Antibody variants against a Cro/CI family transcriptional regulator

This site on a Cro/CI family transcriptional regulator mixes nonpolar side chains with arginines and acidic residues across helices and loops. A binder has to cover the oily surface while giving the polar groups either a partner or access to water. Every structure and binding outcome here is computed, and none comes from an experiment.

Target: MKNRLKVLRAERDWTQAQLAEALQVSRQTVNAIEKGKFDPSLPLAFRAARLFGLPIEQIFSDDRADVGDDVDL

Starting antibody Fv: VH: QVQLQESGPGLVKPSQTLSLTCSFSGFSLDTIDHGVGWIRQPSGKGLEWLAHILYPGLKTYNPSLKSRLTISKDTSKNQVSLKITSVTAADTAVYFCAHLNTRNLSLDYWGQGTLVTVSS VL: DIQMTQSTSSLSASVGDRVTITCRASQSVSGYLNWYQQKPGKAVKLLIYYASTLQSGVPSRFSGSGSGTDYTLTISSLQQEDFATYFCQQAWYGPFTFGQGTKLEIK

Structure prediction before any mutation:
């Protein structure tokens, strides 16, 4: 899952700690999501969308959207 | 019942700081479901979004104005403030505060607006 | 920034008319498009959010439609209280931007 969390946070001069507090997760969780090492749960992704005041699709995107869905086995 | 009311100085001299207060009722900035935004409208012109603030105090500014804007909240008083530094005649407008519904991404309740004139 | 264009700045109509107001975005806003009504000396009123969803308390003669870059607000049978200025606003990408407005006047 690709995301713009770091970009959107930095544009607003928010720290990872502030974002983590608002999302009710650890700062380590925010950092791991921003680095692409951890995908948020769907409820967490929606909380992020509401916090930024943006559509969820503007924050998170499916990695597979660029490759196509039908992979031959 | 959601209600918002703006208050401001009416008249501000160029180069001074414009300060506005939004007093609201029917909601609190205690969850991410609610925000308060500021919008302005110069006479005979369109609407311009300025900033909004969300729980627990996260702020978002219009990038073209960010260096002159400060939004803040006083949760105990159900108030949100906006400051605009170094004002010019271009800042003359009616200023609105509005409730941002973060679930549907709309400004669903507005104040009646307050006119601010920047003049010598 | 996404520019919102309401090509008609003023529109004359009579009570009972069907009125359509258009709004075009400079890029797709994926249905994140709201409509507002403004009357002099009154608070701005939300009519429609997410292109077509009617806000609670708004009369059913108001409807919205469209997708991608092209959106419309329709008033099916114009009433005396509907003479106002109407703004579209995109909520897809910040900064959120408004159209310039369409003033609906009595013919």
């Amino acid at each position: 899952m690709k995301n713009r969390l770091k970009v959107l946070r930095a544009e607003r001069d928010w720290t990872q700690a502030q974002l983590a507090e608002a999302l009710q997760v650890s700062r380590q969780t925010v950092n791991a999501i921003e680095k692409g090492k951890f995908d948020p749960s769907l409820p967490l992704a929606f909380r992020a969308a509401r916090l930024f005041g943006l559509p969820i699709e503007q924050i998170f995107s499916d990695d597979r959207a660029d490759v196509g869905d039908d992979v031959d086995l | 019942q959601v209600q918002l009311q703006e208050s401001g100085p009416g008249l501000v001299k160029p180069s001074q700081t414009l300060s506005l207060t939004c007093s609201f009722s029917g909601f609190s900035l205690d969850t991410i479901d609610h925000g308060v935004g500021w919008i302005r409208q110069p006479s005979g012109k369109g609407l311009e979004w300025l900033a909004h603030i969300l729980y627990p105090g996260l702020k978002t500014y219009n990038p073209s104005l960010k260096s002159r804007l400060t939004i803040s909240k006083d949760t105990s008083k159900n108030q949100v403030s906006l400051k605009i530094t170094s004002v010019t005649a271009a800042d003359t407008a009616v200023y609105f505060c509005a409730h941002l519904n973060t679930r549907n991404l709309s400004l669903d309740y507005w104040g009646q607006g307050t006119l601010v004139t920047v003049s010598s | 920034d996404i520019q919102m264009t309401q090509s008609t700045s003023s529109l004359s109509a009579s009570v009972g008319d069907r009125v359509t107001i258009t709004c075009r975005a400079s890029q797709s806003v994926s249905g994140y498009l709201n409509w507002y009504q403004q009357k002099p000396g009154k608070a701005v009123k939300l009519l429609i959010y997410y292109a077509s969803t009617l806000q609670s308390g708004v009369p059913s003669r108001f409807s919205g439609s469209g997708s991608g870059t092209d959106y419309t607000l329709t008033i099916s049978s114009l009433q005396q209280e509907d003479f106002a200025t109407y703004f579209c606003q995109q909520a897809w990408y910040g900064p959120f931007t408004f159209g310039q407005g369409t003033k609906l006047e009595i013919k």

Binder residues are labelled heavy or light and numbered sequentially along each chain. Each round makes one mutation in the running best, which is initially the starting design.

Round 1. Light Gly94, in CDR-L3, has no lasting contact with the target. Does binding survive light Gly94His intact? Result: Yes, and it is predicted to improve greatly. The histidine hydrogen-bonds to target Arg12 and the backbone of target Gly53, and rests against target Leu54. Its ring probably fills vacant space while satisfying polar groups on both sides. The mutation is carried forward.

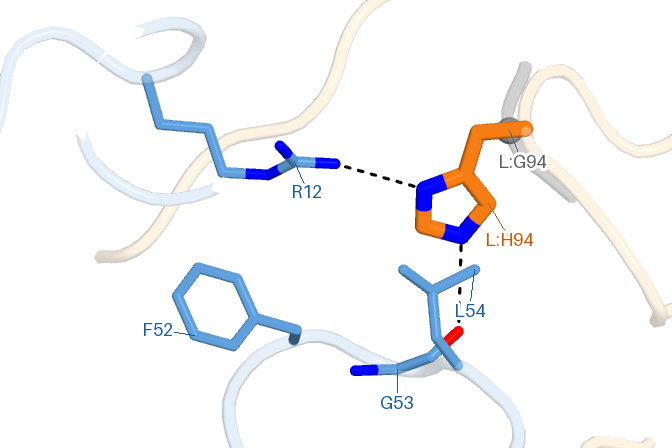
Light Gly94His with target Arg12, Phe52, Gly53 and Leu54; close-ups show the old residue in gray, the new in orange and the target's in blue. Each close-up shows one of several predicted models, with close polar atoms joined by dashes; some don't hold up in repeat predictions, and the text doesn't count them.

Round 2. Light Tyr93, also in CDR-L3, only grazes target Arg4, Leu54 and Gln58. What effect does light Tyr93Phe have on affinity? Result: No discernible effect is predicted. Phenylalanine makes the same faint contacts, which suggests that the tyrosine hydroxyl contributes little here. The running best is unchanged.

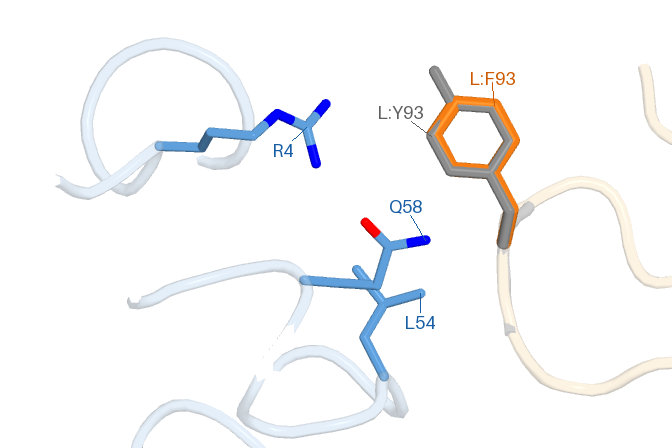
Light Tyr93Phe with target Arg4, Leu54 and Gln58.

Round 3. In the running best, light Phe96 of CDR-L3 just brushes target Gly53. Does light Phe96Asp sacrifice binding strength? Result: Yes, a great deal of predicted strength is lost. Aspartate finds no stable partner on the target, and contacts shift along CDR-H2. This position usually lies where the heavy and light domains meet, so replacing a ring with a charge may disturb the support for the binding loops. Phenylalanine stays.

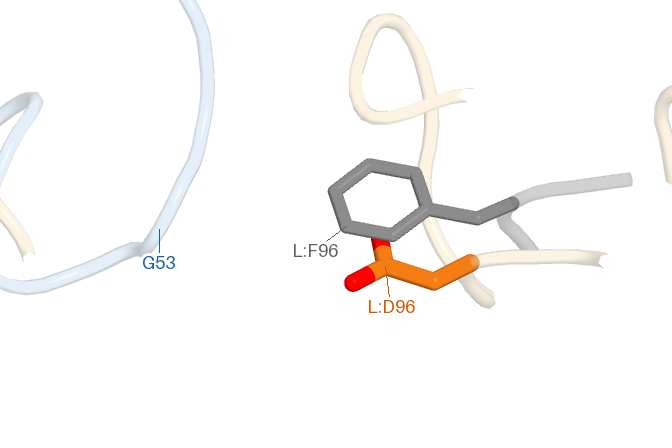
Light Phe96Asp beside target Gly53.

Round 4. Heavy Asp33, in CDR-H1, forms a salt bridge with target Arg50. Should the heavy Asp33Glu variant bind worse than the running best? Result: Yes, it is expected to bind worse. Glutamate holds no consistent contact with the target, and the antibody sits differently. Since the charge is the same, the extra length may be the problem, although the altered pose makes a local explanation uncertain. Aspartate stays.

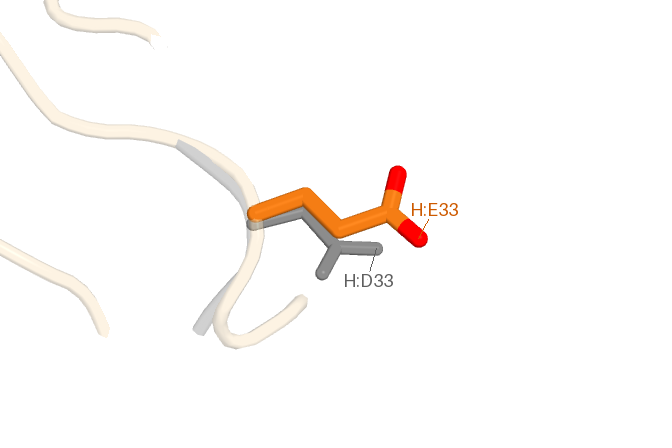
Heavy Asp33Glu, with the previous binder overlaid on the new pose and no target residue near enough to draw.

Round 5. Light Tyr93 still skims target Arg4, Leu54 and Gln58. Would light Tyr93Asn hurt how the binder sticks? Result: No, it is predicted to help. Asparagine settles against target Gln58. A small polar side chain seems to fit beside that glutamine better than either aromatic ring, though no new hydrogen bond appears. The mutation joins light His94 in the running best.

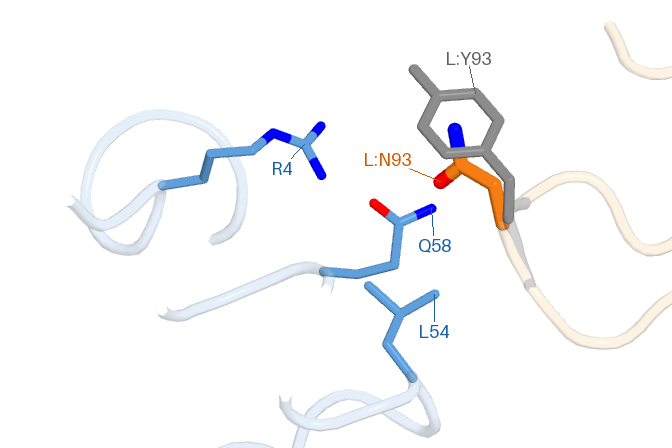
Light Tyr93Asn with target Arg4, Leu54 and Gln58.

Round 6. Heavy Arg103, in CDR-H3, lies against target Arg50, bringing two positive charges close together. Does heavy Arg103Ile affect binding? Result: It does not appear to in the prediction. Isoleucine keeps the contact and removes the like charge. Perhaps water already screens the repulsion, leaving little to gain. The running best keeps arginine.

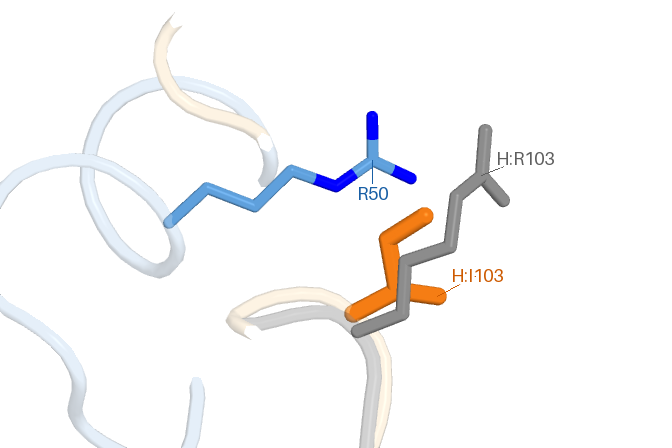
Heavy Arg103Ile beside target Arg50.

Round 7. Heavy Asp33 pairs its negative charge with target Arg50. Does binding survive heavy Asp33Asn intact? Result: Yes, modelled binding is about the same. Asparagine gives up the salt bridge and only just reaches the arginine. Taken with the glutamate variant, this suggests that a short side chain matters more here than a charge. The mutation is not carried forward.

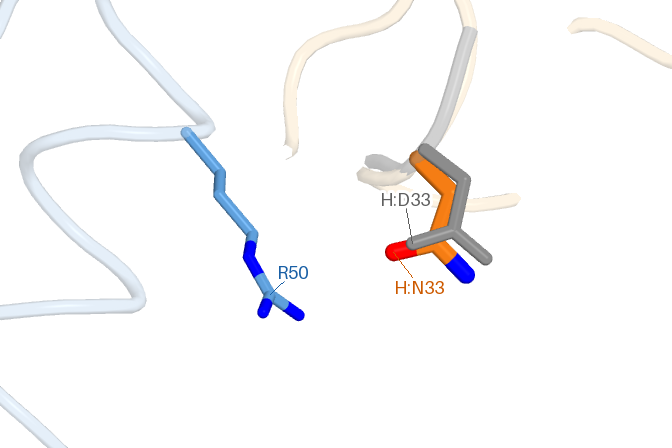
Heavy Asp33Asn beside target Arg50.

Round 8. Heavy Thr102, in CDR-H3, also leans on target Arg50. What does heavy Thr102Phe do to affinity? Result: Predicted affinity falls sharply. The ring touches target Arg50 and Gly53, but CDR-H2 rearranges its contacts, gaining some while losing packing against target Arg12, Trp14 and Phe52. The bulky side chain may change how the whole antibody seats. Threonine stays.

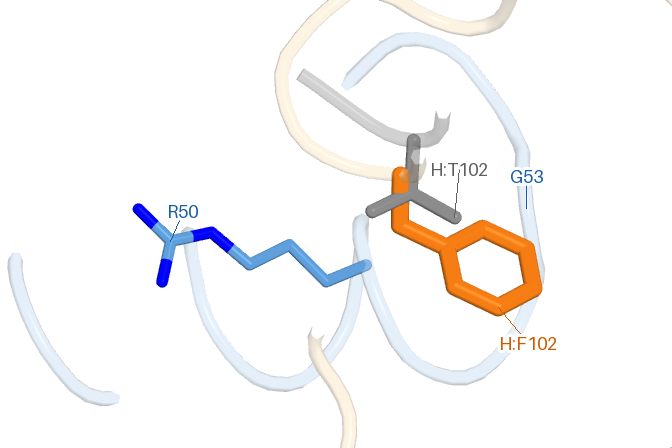
Heavy Thr102Phe with target Arg50 and Gly53.

Round 9. Heavy Thr102 meets target Arg50 with a short, branched side chain. Does heavy Thr102Gln sacrifice binding strength? Result: Yes, the computed loss is large. Glutamine keeps the packing and adds a hydrogen bond to the backbone of target Arg50, yet the same CDR-H2 contacts vanish as with phenylalanine. With a polar and an aromatic replacement faring alike, threonine's compact shape is probably what suits this spot. It is retained.

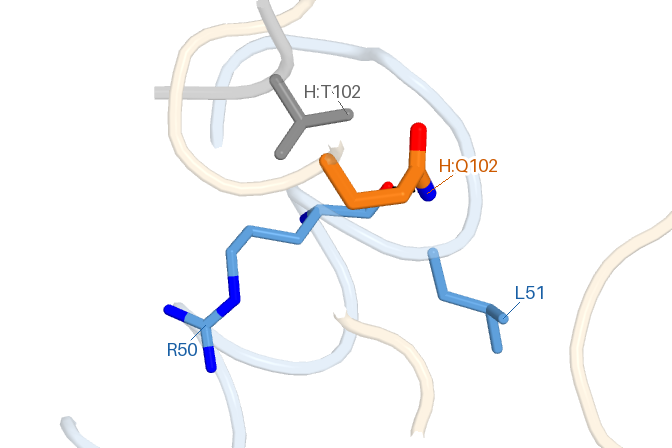
Heavy Thr102Gln with target Arg50 and Leu51.

Round 10. Heavy Leu54, in CDR-H2, sits against target Phe52. Should the heavy Leu54Ala variant bind worse than the running best? Result: No, it is expected to bind better. Alanine makes only a glancing contact with target Leu51, so direct contacts do not explain the gain. One possibility is that leucine crowds the interface. The mutation enters the running best.

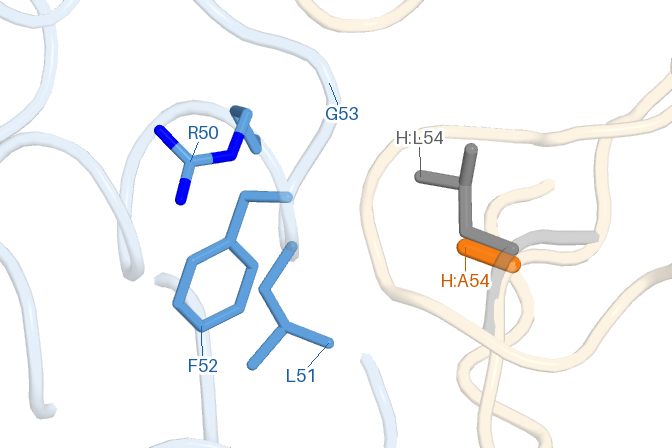
Heavy Leu54Ala with target Arg50, Leu51, Phe52 and Gly53.

Round 11. Light Tyr32, in CDR-L1, lies against target Pro55 and Glu57 and hydrogen-bonds to the glutamate. Would light Tyr32Phe hurt how the binder sticks? Result: Yes, it is predicted to hurt. The ring still meets target Pro55 but loses Glu57, and the salt bridge from heavy Asp33 to target Arg50 also disappears. The missing hydroxyl is the likely cause, as it is a good hydrogen-bond donor for a carboxylate. Tyrosine stays.

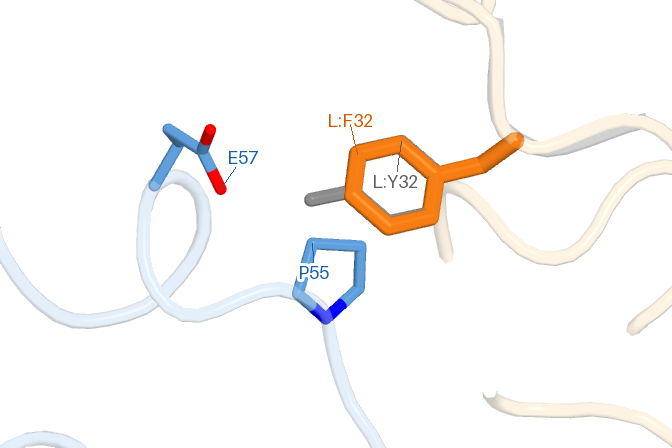
Light Tyr32Phe with target Pro55 and Glu57.

Round 12. Light Tyr32 offers a ring to target Pro55 and a hydroxyl to target Glu57. What effect does light Tyr32Leu have on affinity? Result: Computed affinity decreases. Leucine keeps only the proline contact. Nonpolar packing alone seems unable to replace the bond to the glutamate, and the running best stands.

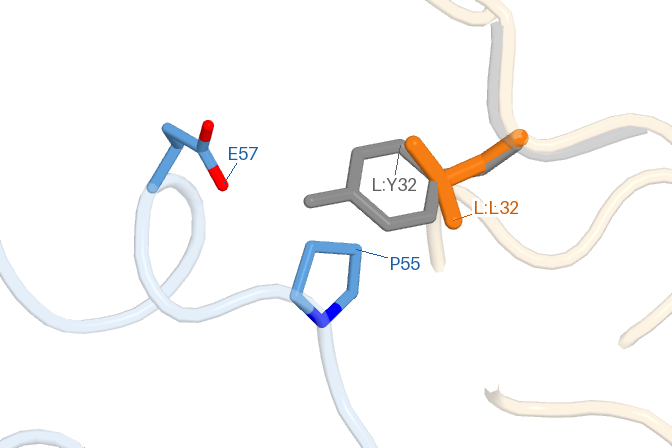
Light Tyr32Leu with target Pro55 and Glu57.

Round 13. Light Tyr32 engages target Pro55 and the negatively charged Glu57 while itself neutral. Does light Tyr32Arg sacrifice binding strength? Result: Yes, predicted strength drops. This happens even though arginine keeps the proline contact and forms a salt bridge with target Glu57. Immobilizing a flexible, charged side chain and stripping away its water may cost more than the bridge returns. Tyrosine is kept.

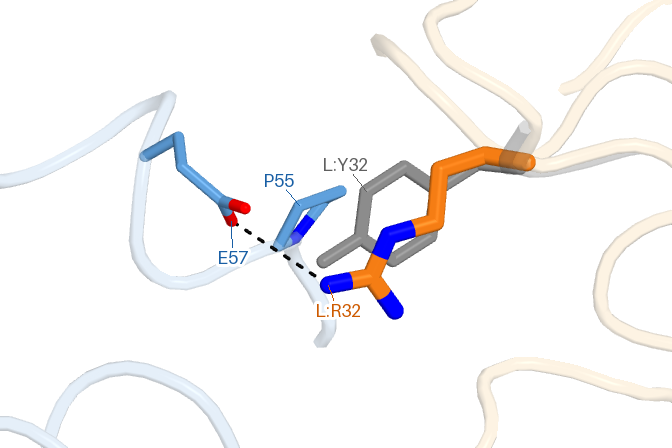
Light Tyr32Arg with target Pro55 and Glu57.

Round 14. Light Gly31, in CDR-L1, makes no persistent contact with the target. Should the light Gly31Asn variant bind worse than the running best? Result: No, it is predicted to bind about equally. Asparagine does not engage the target either, so the position appears to lie outside the interface. Glycine remains.

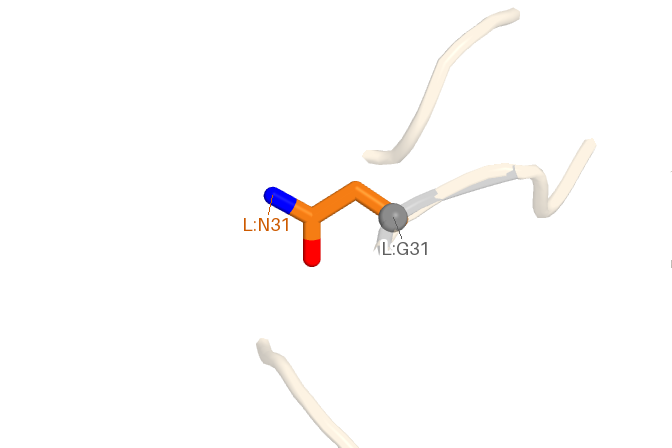
Light Gly31Asn, with no target residue near enough to draw.

Round 15. Light Tyr32 spans target Pro55 and Glu57. Would light Tyr32Asn hurt how the binder sticks? Result: Yes, weaker binding is predicted. Asparagine touches the proline but is probably too short to bond to the glutamate. The replacements together suggest that tyrosine suits this spot by combining a rigid ring with a donor at the right distance. The running best is unchanged.

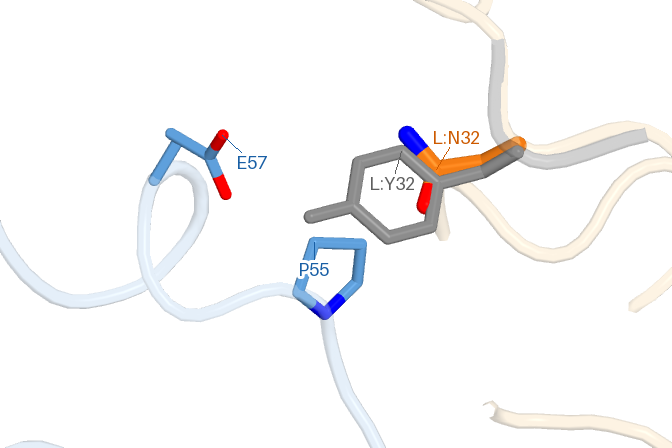
Light Tyr32Asn with target Pro55 and Glu57.

Round 16. Light Ala91, in CDR-L3, has only slight contact with target Pro55. Does binding survive light Ala91Phe intact? Result: No, modelled binding weakens. The ring merely brushes target Gly53 and Pro55. Light Phe96 gains contact with target Leu54, but light His94 loses its hydrogen bond to the backbone of target Gly53. The added bulk may nudge the loop out of place, and alanine stays.

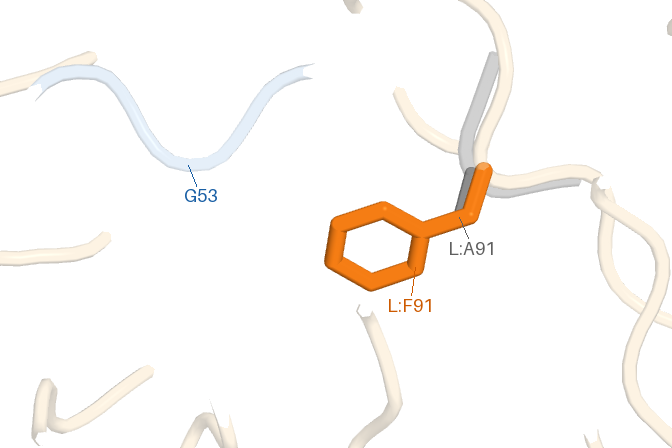
Light Ala91Phe beside target Gly53.

Round 17. Heavy Leu58, in CDR-H2, nestles among target Arg12, Trp14, Leu51 and Phe52. Does heavy Leu58Lys affect binding? Result: It seems to, with predicted binding far weaker. The variant cannot be placed reliably on the target, so its contacts are unknown. A positive charge would plausibly be unwelcome in a largely nonpolar pocket bordered by an arginine. Leucine is retained.

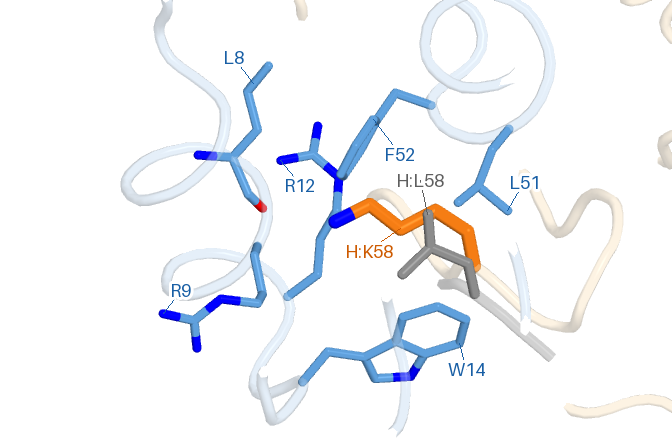
Heavy Leu58Lys overlaid on the earlier design's pose, with target Leu8, Arg9, Arg12, Trp14, Leu51 and Phe52.

Round 18. Heavy Leu105, in CDR-H3, covers target Gly53, Leu54 and Pro55. Does heavy Leu105Ile change how the antibody binds? Result: No real change is predicted. Isoleucine loses target Gly53 but keeps the other two contacts, so a nonpolar side chain of the same size appears to serve equally well. The running best keeps leucine.

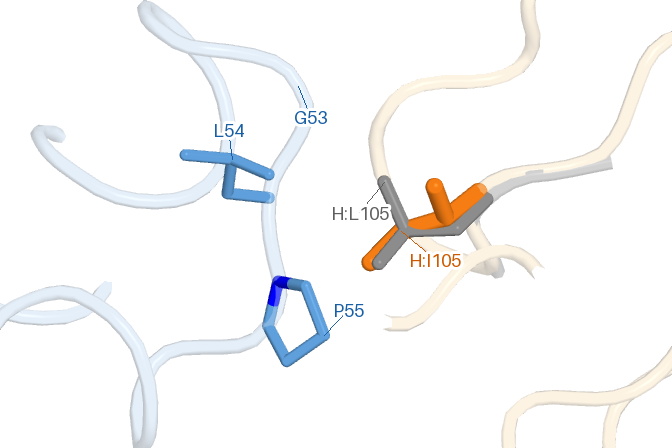
Heavy Leu105Ile with target Gly53, Leu54 and Pro55.

The best design overall carries light Gly94His, light Tyr93Asn and heavy Leu54Ala. It is predicted to bind far better than the starting antibody, and its interface is modelled with confidence.

Final design: VH: QVQLQESGPGLVKPSQTLSLTCSFSGFSLDTIDHGVGWIRQPSGKGLEWLAHIAYPGLKTYNPSLKSRLTISKDTSKNQVSLKITSVTAADTAVYFCAHLNTRNLSLDYWGQGTLVTVSS VL: DIQMTQSTSSLSASVGDRVTITCRASQSVSGYLNWYQQKPGKAVKLLIYYASTLQSGVPSRFSGSGSGTDYTLTISSLQQEDFATYFCQQAWNHPFTFGQGTKLEIK

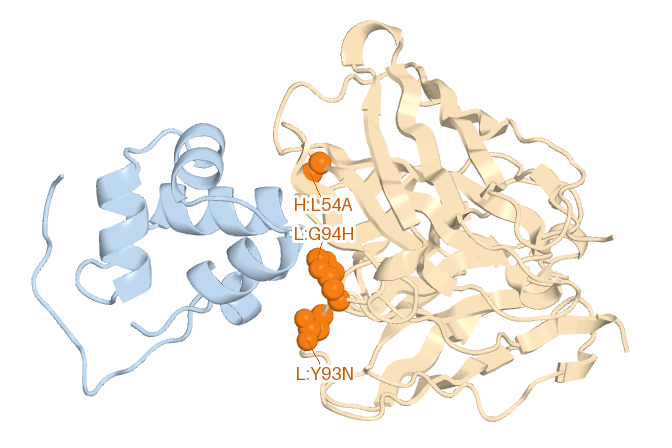
The final complex, with the target in pale blue, the binder in pale orange and side chains that differ from the start as orange spheres.

What does this target want from a binder? The predictions favor nonpolar packing combined with well-placed hydrogen bonds. Heavy Leu58 occupies the pocket formed by target Arg12, Trp14, Leu51 and Phe52. Light His94 links target Arg12 to the backbone of target Gly53, and light Tyr32 covers target Pro55 while bonding to Glu57. Leucine or isoleucine at heavy 105 lies over target Leu54 and Pro55. Light Trp92 and heavy Ile32, Pro56, Thr60 and Lys66 also contact the target, but their importance is untested.

Around these contacts, the predictions favor compact side chains: threonine at heavy 102, alanine at heavy 54 and light 91, asparagine at light 93, and aspartate or asparagine at heavy 33. They disfavor added bulk at heavy 102 or light 91, extra length at heavy 33, and the charged replacements tried at heavy 58 and light 96. Removing either charge next to target Arg50 matters little, and a new hydrogen bond or salt bridge does not by itself ensure better predicted binding.